The target is a bacterial NADAR family protein.

Target sequence: MGTSALEDRWWRTVEHYFQAMKFYDEDYRERIRSCGKPKEAKALGMTRKIPLRADWEDVKNTIMLDAVRCKFMTHEVPRKLLISTGTAHIAENAPMDAYWGIGPDGAGLNRLGEILMQVRDQLQTD

Starting nanobody (VHH), numbered sequentially along the chain: QVQLQESGGGLVQAGGSLRLSCAASAALSSSTPMGWYRQAPGKERAAAAAALSPNITTAADSVKGRFTISRDNAKNTVYLQMNSLKPEDTAVYYCAANLDRGGGTWYWGQGTQVTVSS

Folding the sequences together gives this model.
């Protein structure tokens, strides 16, 4: 997994960027950006000690879309893989997450799957 | 080089279920994309379902909700659980893997026939 450039910085993974963008505090963003593993970034992003940005619920889908698009524009192997799925339905199988994934019964919103399909379509028009 | 061997195909009645297996000759990372493609008589080979990563799957609209892909990494095996089978699901089913060294290249098994009778 390579790095992606967003907000004039290189980011190790989508998870690092997504979790850091929850906060306006630049020092805390840098702490998340510089940590080694996506699970560490997620844990830092779940803190209750630093205030979330006030508009987080309004912007989180756009932030995820930006991160995912940048990853696939930057990295050829994942990009070709995504394009190779054609028009197939894409699902995030996350039993504990009915917002980003399809949840425990398959009825979740699958917002991450929708973003992946949107990015796939955008990449094919270029 | 990894070889893929499908099994579990056969004849089944409409409405029935079938589980296909694909054994890899060597250990594959849980992040290695693997999937199932099918070719019906007179048609082009098309994706049926795939696991692109541990949590991300794809499914053709025609099989969404009926086919489930899963992995057993300890056995180097991927499965396709096929439920509520229809005559339209009749095809040769191919296991495929996107090996990292291939830079997006898919490697294919020999295929296994699935026939769904009314």

All structures and binding outcomes here are computed predictions, and none comes from an experiment.

Round 1 changes the binder's CDR2 with N55S, and predicted binding rises. Asn55 hydrogen-bonds to the target's loop residue Asn93 through backbone interactions. Ser55 keeps these and adds a hydrogen bond to target Glu92, at the end of a strand. A short hydroxyl side chain is a good partner for a carboxylate, which probably explains the gain. This variant becomes the reference, the best design so far and the basis for the next change.

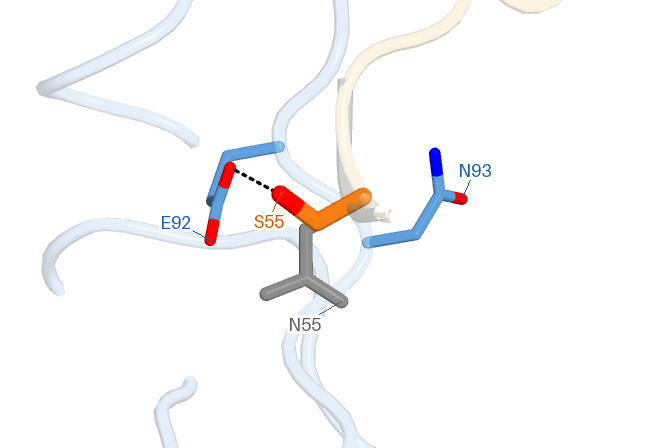
N55S beside target Glu92 and Asn93, with the old side chain in gray, the new one in orange and the target's residues in blue. Only one of the repeated predictions is pictured each time, with dashes for its possible hydrogen bonds; some don't hold up in repeat predictions, and the text doesn't count them.

Round 2 sets S55T/T57Y against the reference, and the predicted advantage goes to the reference by a wide margin. Binder Thr57 normally pairs its backbone with target Ala91 and hydrogen-bonds to Asn93, close to the bonds made by Ser55. The variant has no reliable bound pose. A tyrosine ring may be too bulky here, but this round alone cannot separate the two changes.

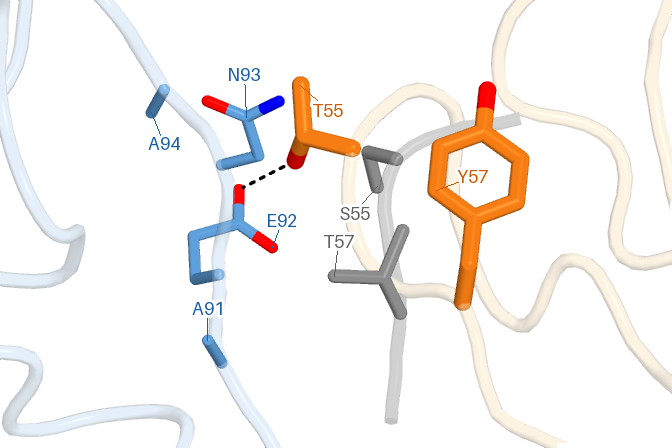
S55T/T57Y near target Ala91, Glu92 and Asn93.

In round 3, the binder with G102L is predicted to underperform the reference badly. Gly102, in CDR3, only grazes Val77 and Lys80 on a target helix, and with leucine the binder cannot be placed with confidence. The loop may need glycine's backbone freedom, or there may be no room for a side chain.

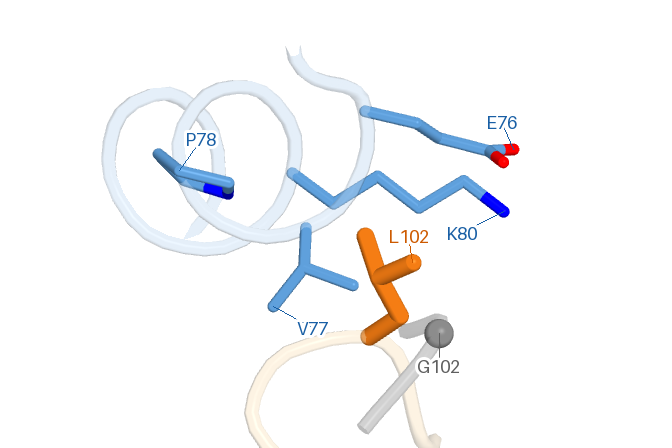
G102L laid onto the earlier design's pose, near target Val77 and Lys80.

Round 4 makes I56L/G104N, and predicted binding drops sharply. In the reference, CDR2 Ile56 rests against target Glu92 and Leu116, while CDR3 Gly104 brushes Lys80 and Ser84. No dependable pose emerges for the variant. The altered branching at 56, the added side chain at 104, or both could be responsible.

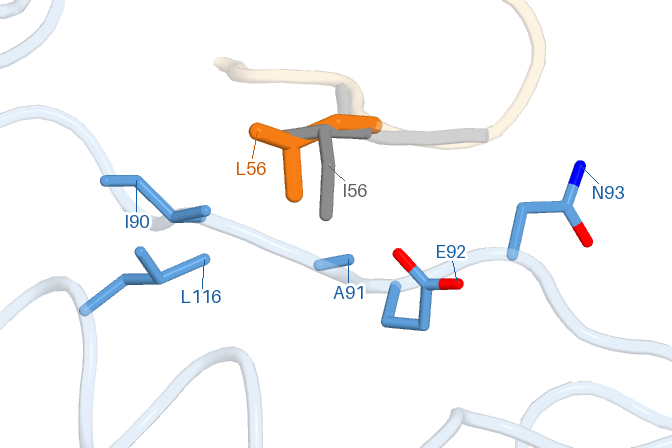
I56L near target Glu92 and Leu116.

Round 5 compares N98L with the reference, and the prediction favors the reference. Asn98, in CDR3, makes only marginal contact with target Leu81. Leu98 packs against that residue, and binder Trp106 now does so too. These look like useful hydrophobic contacts, so they do not explain the loss. The change is not kept.

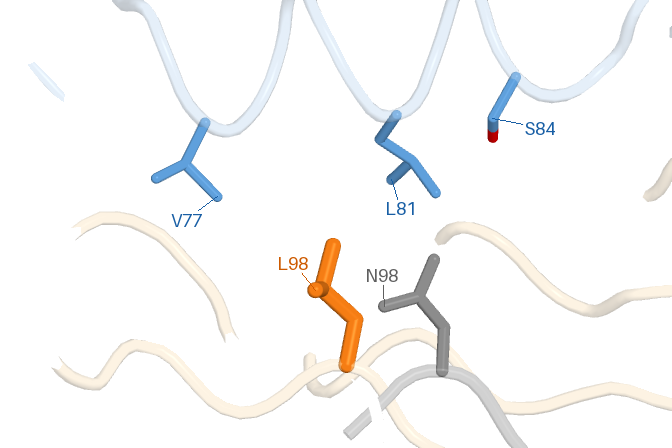
N98L near target Val77, Leu81 and Ser84.

In round 6, the binder with S55T is predicted to roughly match the reference. Threonine retains the hydroxyl, the hydrogen bond to target Glu92 and the backbone bonds with Asn93, and its extra methyl brings no evident benefit. Ser55 stays. Since S55T alone is tolerated, T57Y is the likely cause of the loss in round 2.

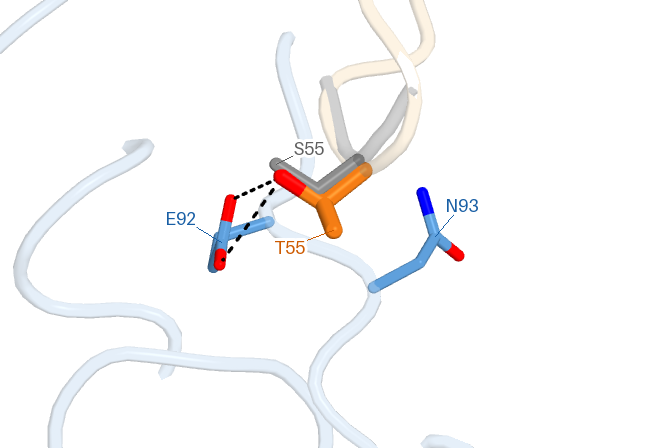
S55T beside target Glu92 and Asn93.

Round 7 introduces T58R, and expected binding falls steeply. Binder Thr58 lies against target Thr85 and Ile90, between CDR2 residues that pair with the target's strand. With arginine, no convincing complex is found. A long, charged side chain probably cannot fit this close, largely nonpolar spot.

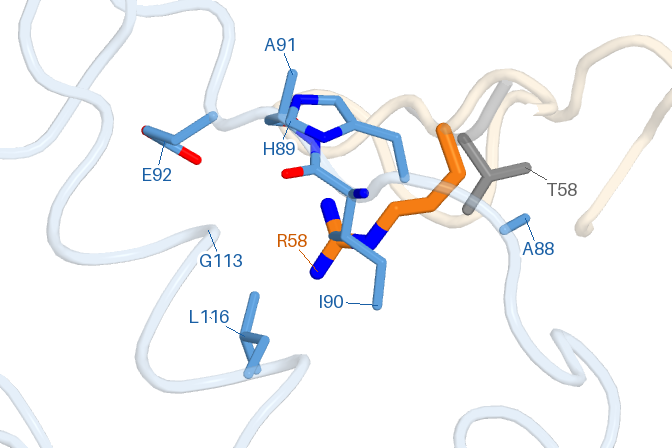
T58R laid onto the earlier design's pose, near target His89, Ile90 and Ala91.

Round 8 weighs T32V/T58A against the reference, and the predicted advantage goes to the variant. Binder position 32, in CDR1, has no consistent target contact as either threonine or valine. Ala58 still touches target Thr85 but gives up Ile90. Elsewhere, the binder's framework Tyr37 gains hydrogen bonds to target Ser84, including its backbone, and Trp106 packs against Leu81. A smaller residue at 58 may let the binder settle closer to the helix, though this round cannot assign credit to either change. Both enter the reference.

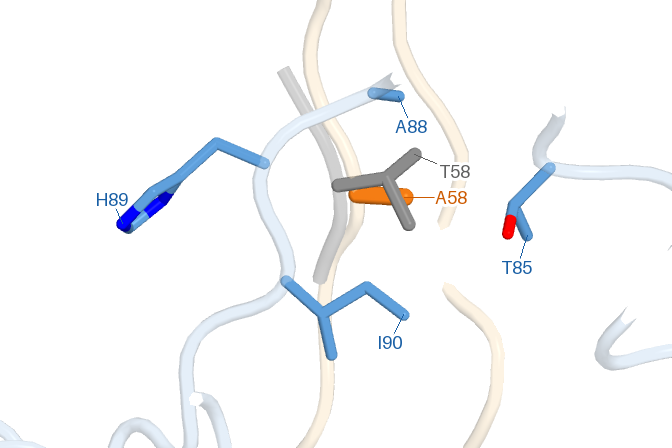
T58A near target Thr85 and Ile90.

In round 9, the binder with A58T is predicted to fall far short of the reference. Restoring threonine recovers the contact with target Ile90, but the binder loses the Tyr37 bonds to Ser84 and the Trp106 packing on Leu81. Val32 is still present, so this reversal shows that Ala58 matters to the previous gain. Threonine seems to act as a wedge, making a local contact at the expense of a better overall fit.

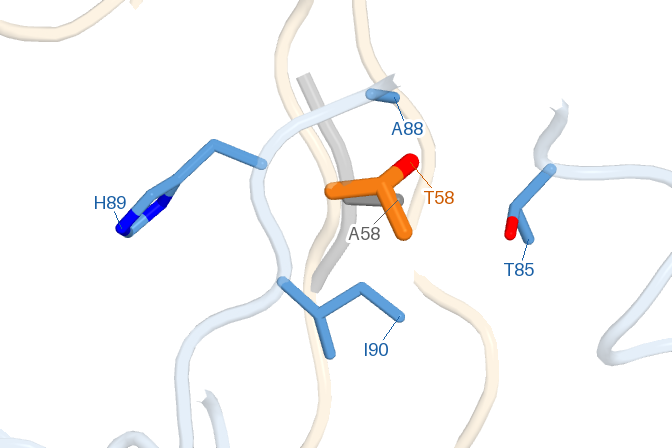
A58T near target Thr85 and Ile90.

Round 10 brings in G104S, and predicted binding drops heavily. Binder Gly104 skims target Val77, Lys80 and Leu81, whereas Ser104 skims only Lys80. Binder Tyr37 and Trp106 also lose their hydrogen bonds to target Ser84. Even a small side chain apparently disturbs how CDR3 lies on the helix, which suggests that G104N could have contributed to the loss in round 4.

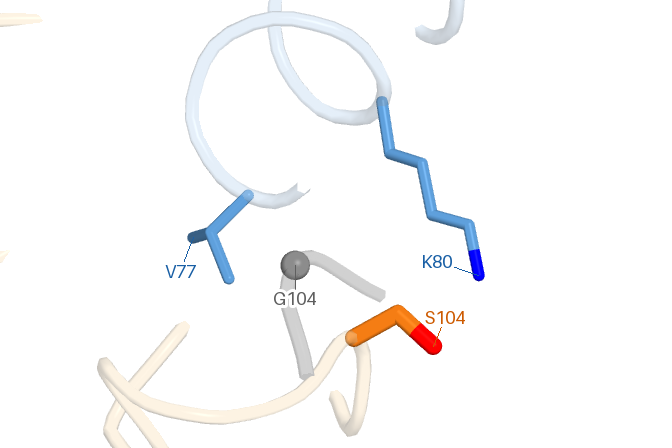
G104S near target Val77 and Lys80.

Round 11 puts I56N up against the reference, which holds a large predicted advantage. Binder Ile56 covers target Leu116 and lies along Glu92, while the asparagine variant yields no trustworthy pose. A polar amide is probably a poor substitute on this hydrophobic patch. Shape may count too, although leucine has only been tried together with another change.

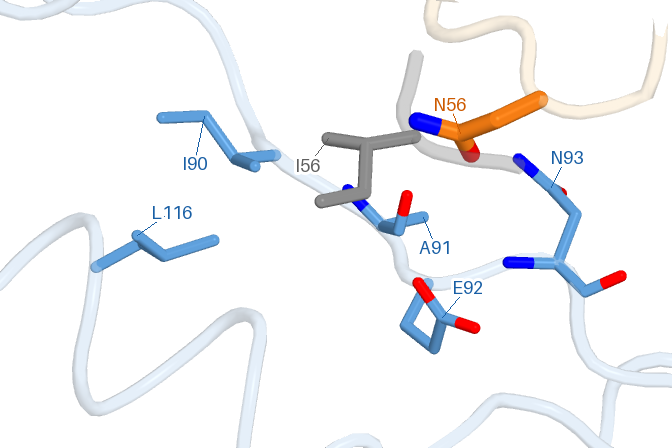
I56N laid onto the earlier design's pose, near target Glu92 and Leu116.

In round 12, the binder with N98L is predicted to outbind the reference. Binder Asn98 by now packs on target Leu81, and Leu98 extends that contact to Val77. Elsewhere in the binder, Tyr37 packs against Ser84, Leu52 reaches Ile90, and the Gly104 backbone hydrogen-bonds to Lys80. Tyr37's bond to the Ser84 backbone and Trp106's bond to Ser84 are lost.

The same change is unfavorable in round 5, before T32V/T58A. A plausible reading is that leucine pays off only when the binder sits so that it can reach both Val77 and Leu81. Leu98 joins the reference.

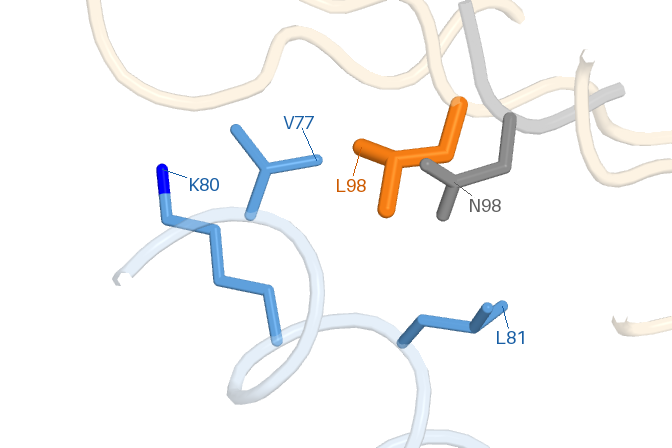
N98L near target Val77, Lys80 and Leu81.

Round 13 makes A58S, and computed binding declines. Ser58 touches target Thr85 as alanine does, and binder Lys64 gains a contact with His89, but the framework loses the packing of Tyr37 on Ser84 and of Ala47 on Thr85. As with threonine, a side chain larger and more polar than alanine seems to loosen the framework's fit against the helix. Ala58 stays.

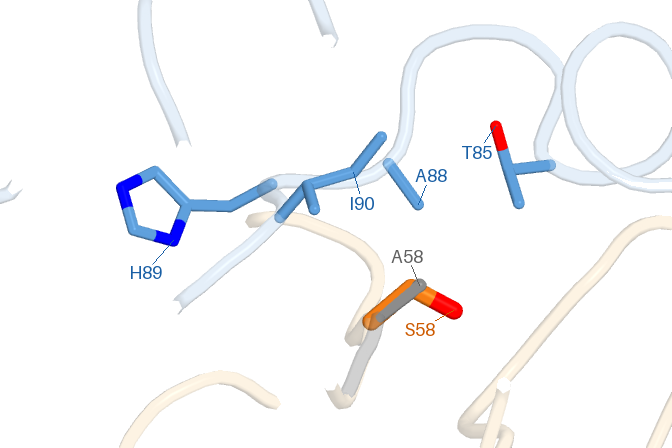
A58S near target Thr85 and Ile90.

Round 14 tests G103S against the reference, and the predicted advantage lies with the reference. The backbone of binder Gly103 hydrogen-bonds to target Lys80, while Ser103 merely grazes Val77. The neighboring Gly104 also loses its bond to Lys80, and Trp106 stops packing on Ser84. Glycine probably allows the loop shape that presents its backbone to the lysine.

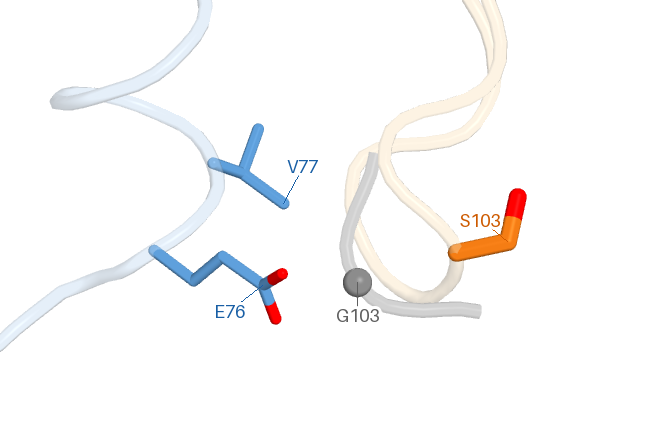
G103S near target Glu76 and Val77.

In round 15, the binder with P33L/A59V is predicted to be about level with the reference. In CDR1, Leu33 packs on target Leu81 as proline does. In CDR2, Val59 keeps alanine's backbone pairing with His89. Binder Val32 gains contacts with Val77 and Leu81, and Leu98 with Lys80, while Leu52 loses Ile90. These shifts may offset one another, and the separate effects of the two changes are unknown. Neither is kept.

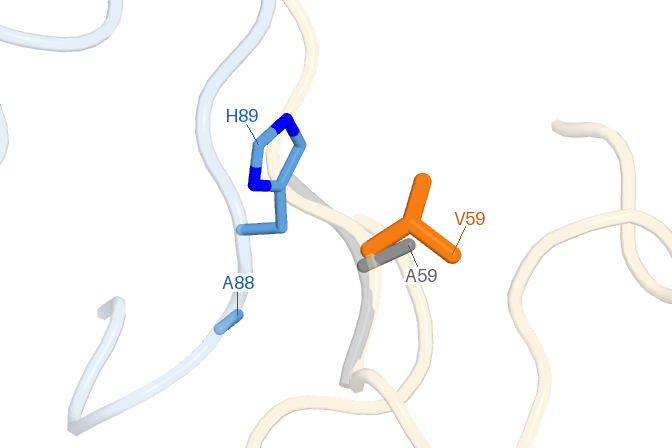
A59V near target Ala88 and His89.

The best design overall is the round 12 variant, carrying T32V/N55S/T58A/N98L. Its modelled interface is confident, and it is predicted to bind far better than the starting nanobody.

Final sequence: QVQLQESGGGLVQAGGSLRLSCAASAALSSSVPMGWYRQAPGKERAAAAAALSPSITAAADSVKGRFTISRDNAKNTVYLQMNSLKPEDTAVYYCAALLDRGGGTWYWGQGTQVTVSS

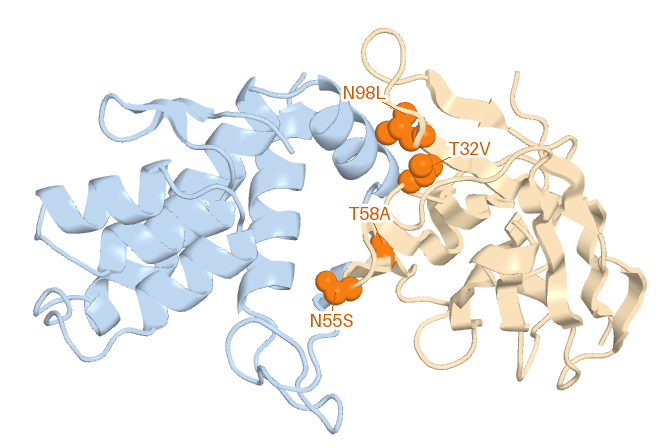
The final complex, with the target in pale blue, the binder in pale orange and the side chains that differ from the start as orange spheres.

The predictions favor a binder that engages both the target's His89 to Asn93 stretch and the helix running from Val77 to Thr85. Along the first, CDR2 pairs its backbone with the target through positions 55, 57 and 59. The preferred side chains are serine or threonine at 55 for Glu92, hydrophobic isoleucine at 56 for Leu116, and compact threonine at 57 for Asn93. Alanine is the best residue tried at 58, apparently because it lets framework Tyr37 and Ala47 meet target Ser84 and Thr85.

On the helix, the predictions favor nonpolar packing around target Leu81 from binder Pro33, Leu52, Trp106 and Leu98, with leucine at 98 helping only after T32V/T58A. Glycine is preferred at binder positions 102 to 104, where the backbone of 103 and 104 bonds to target Lys80. The changes to avoid are side chains in that glycine run, asparagine at 56, anything bulkier or more polar than alanine at 58, and probably a large aromatic residue at 57.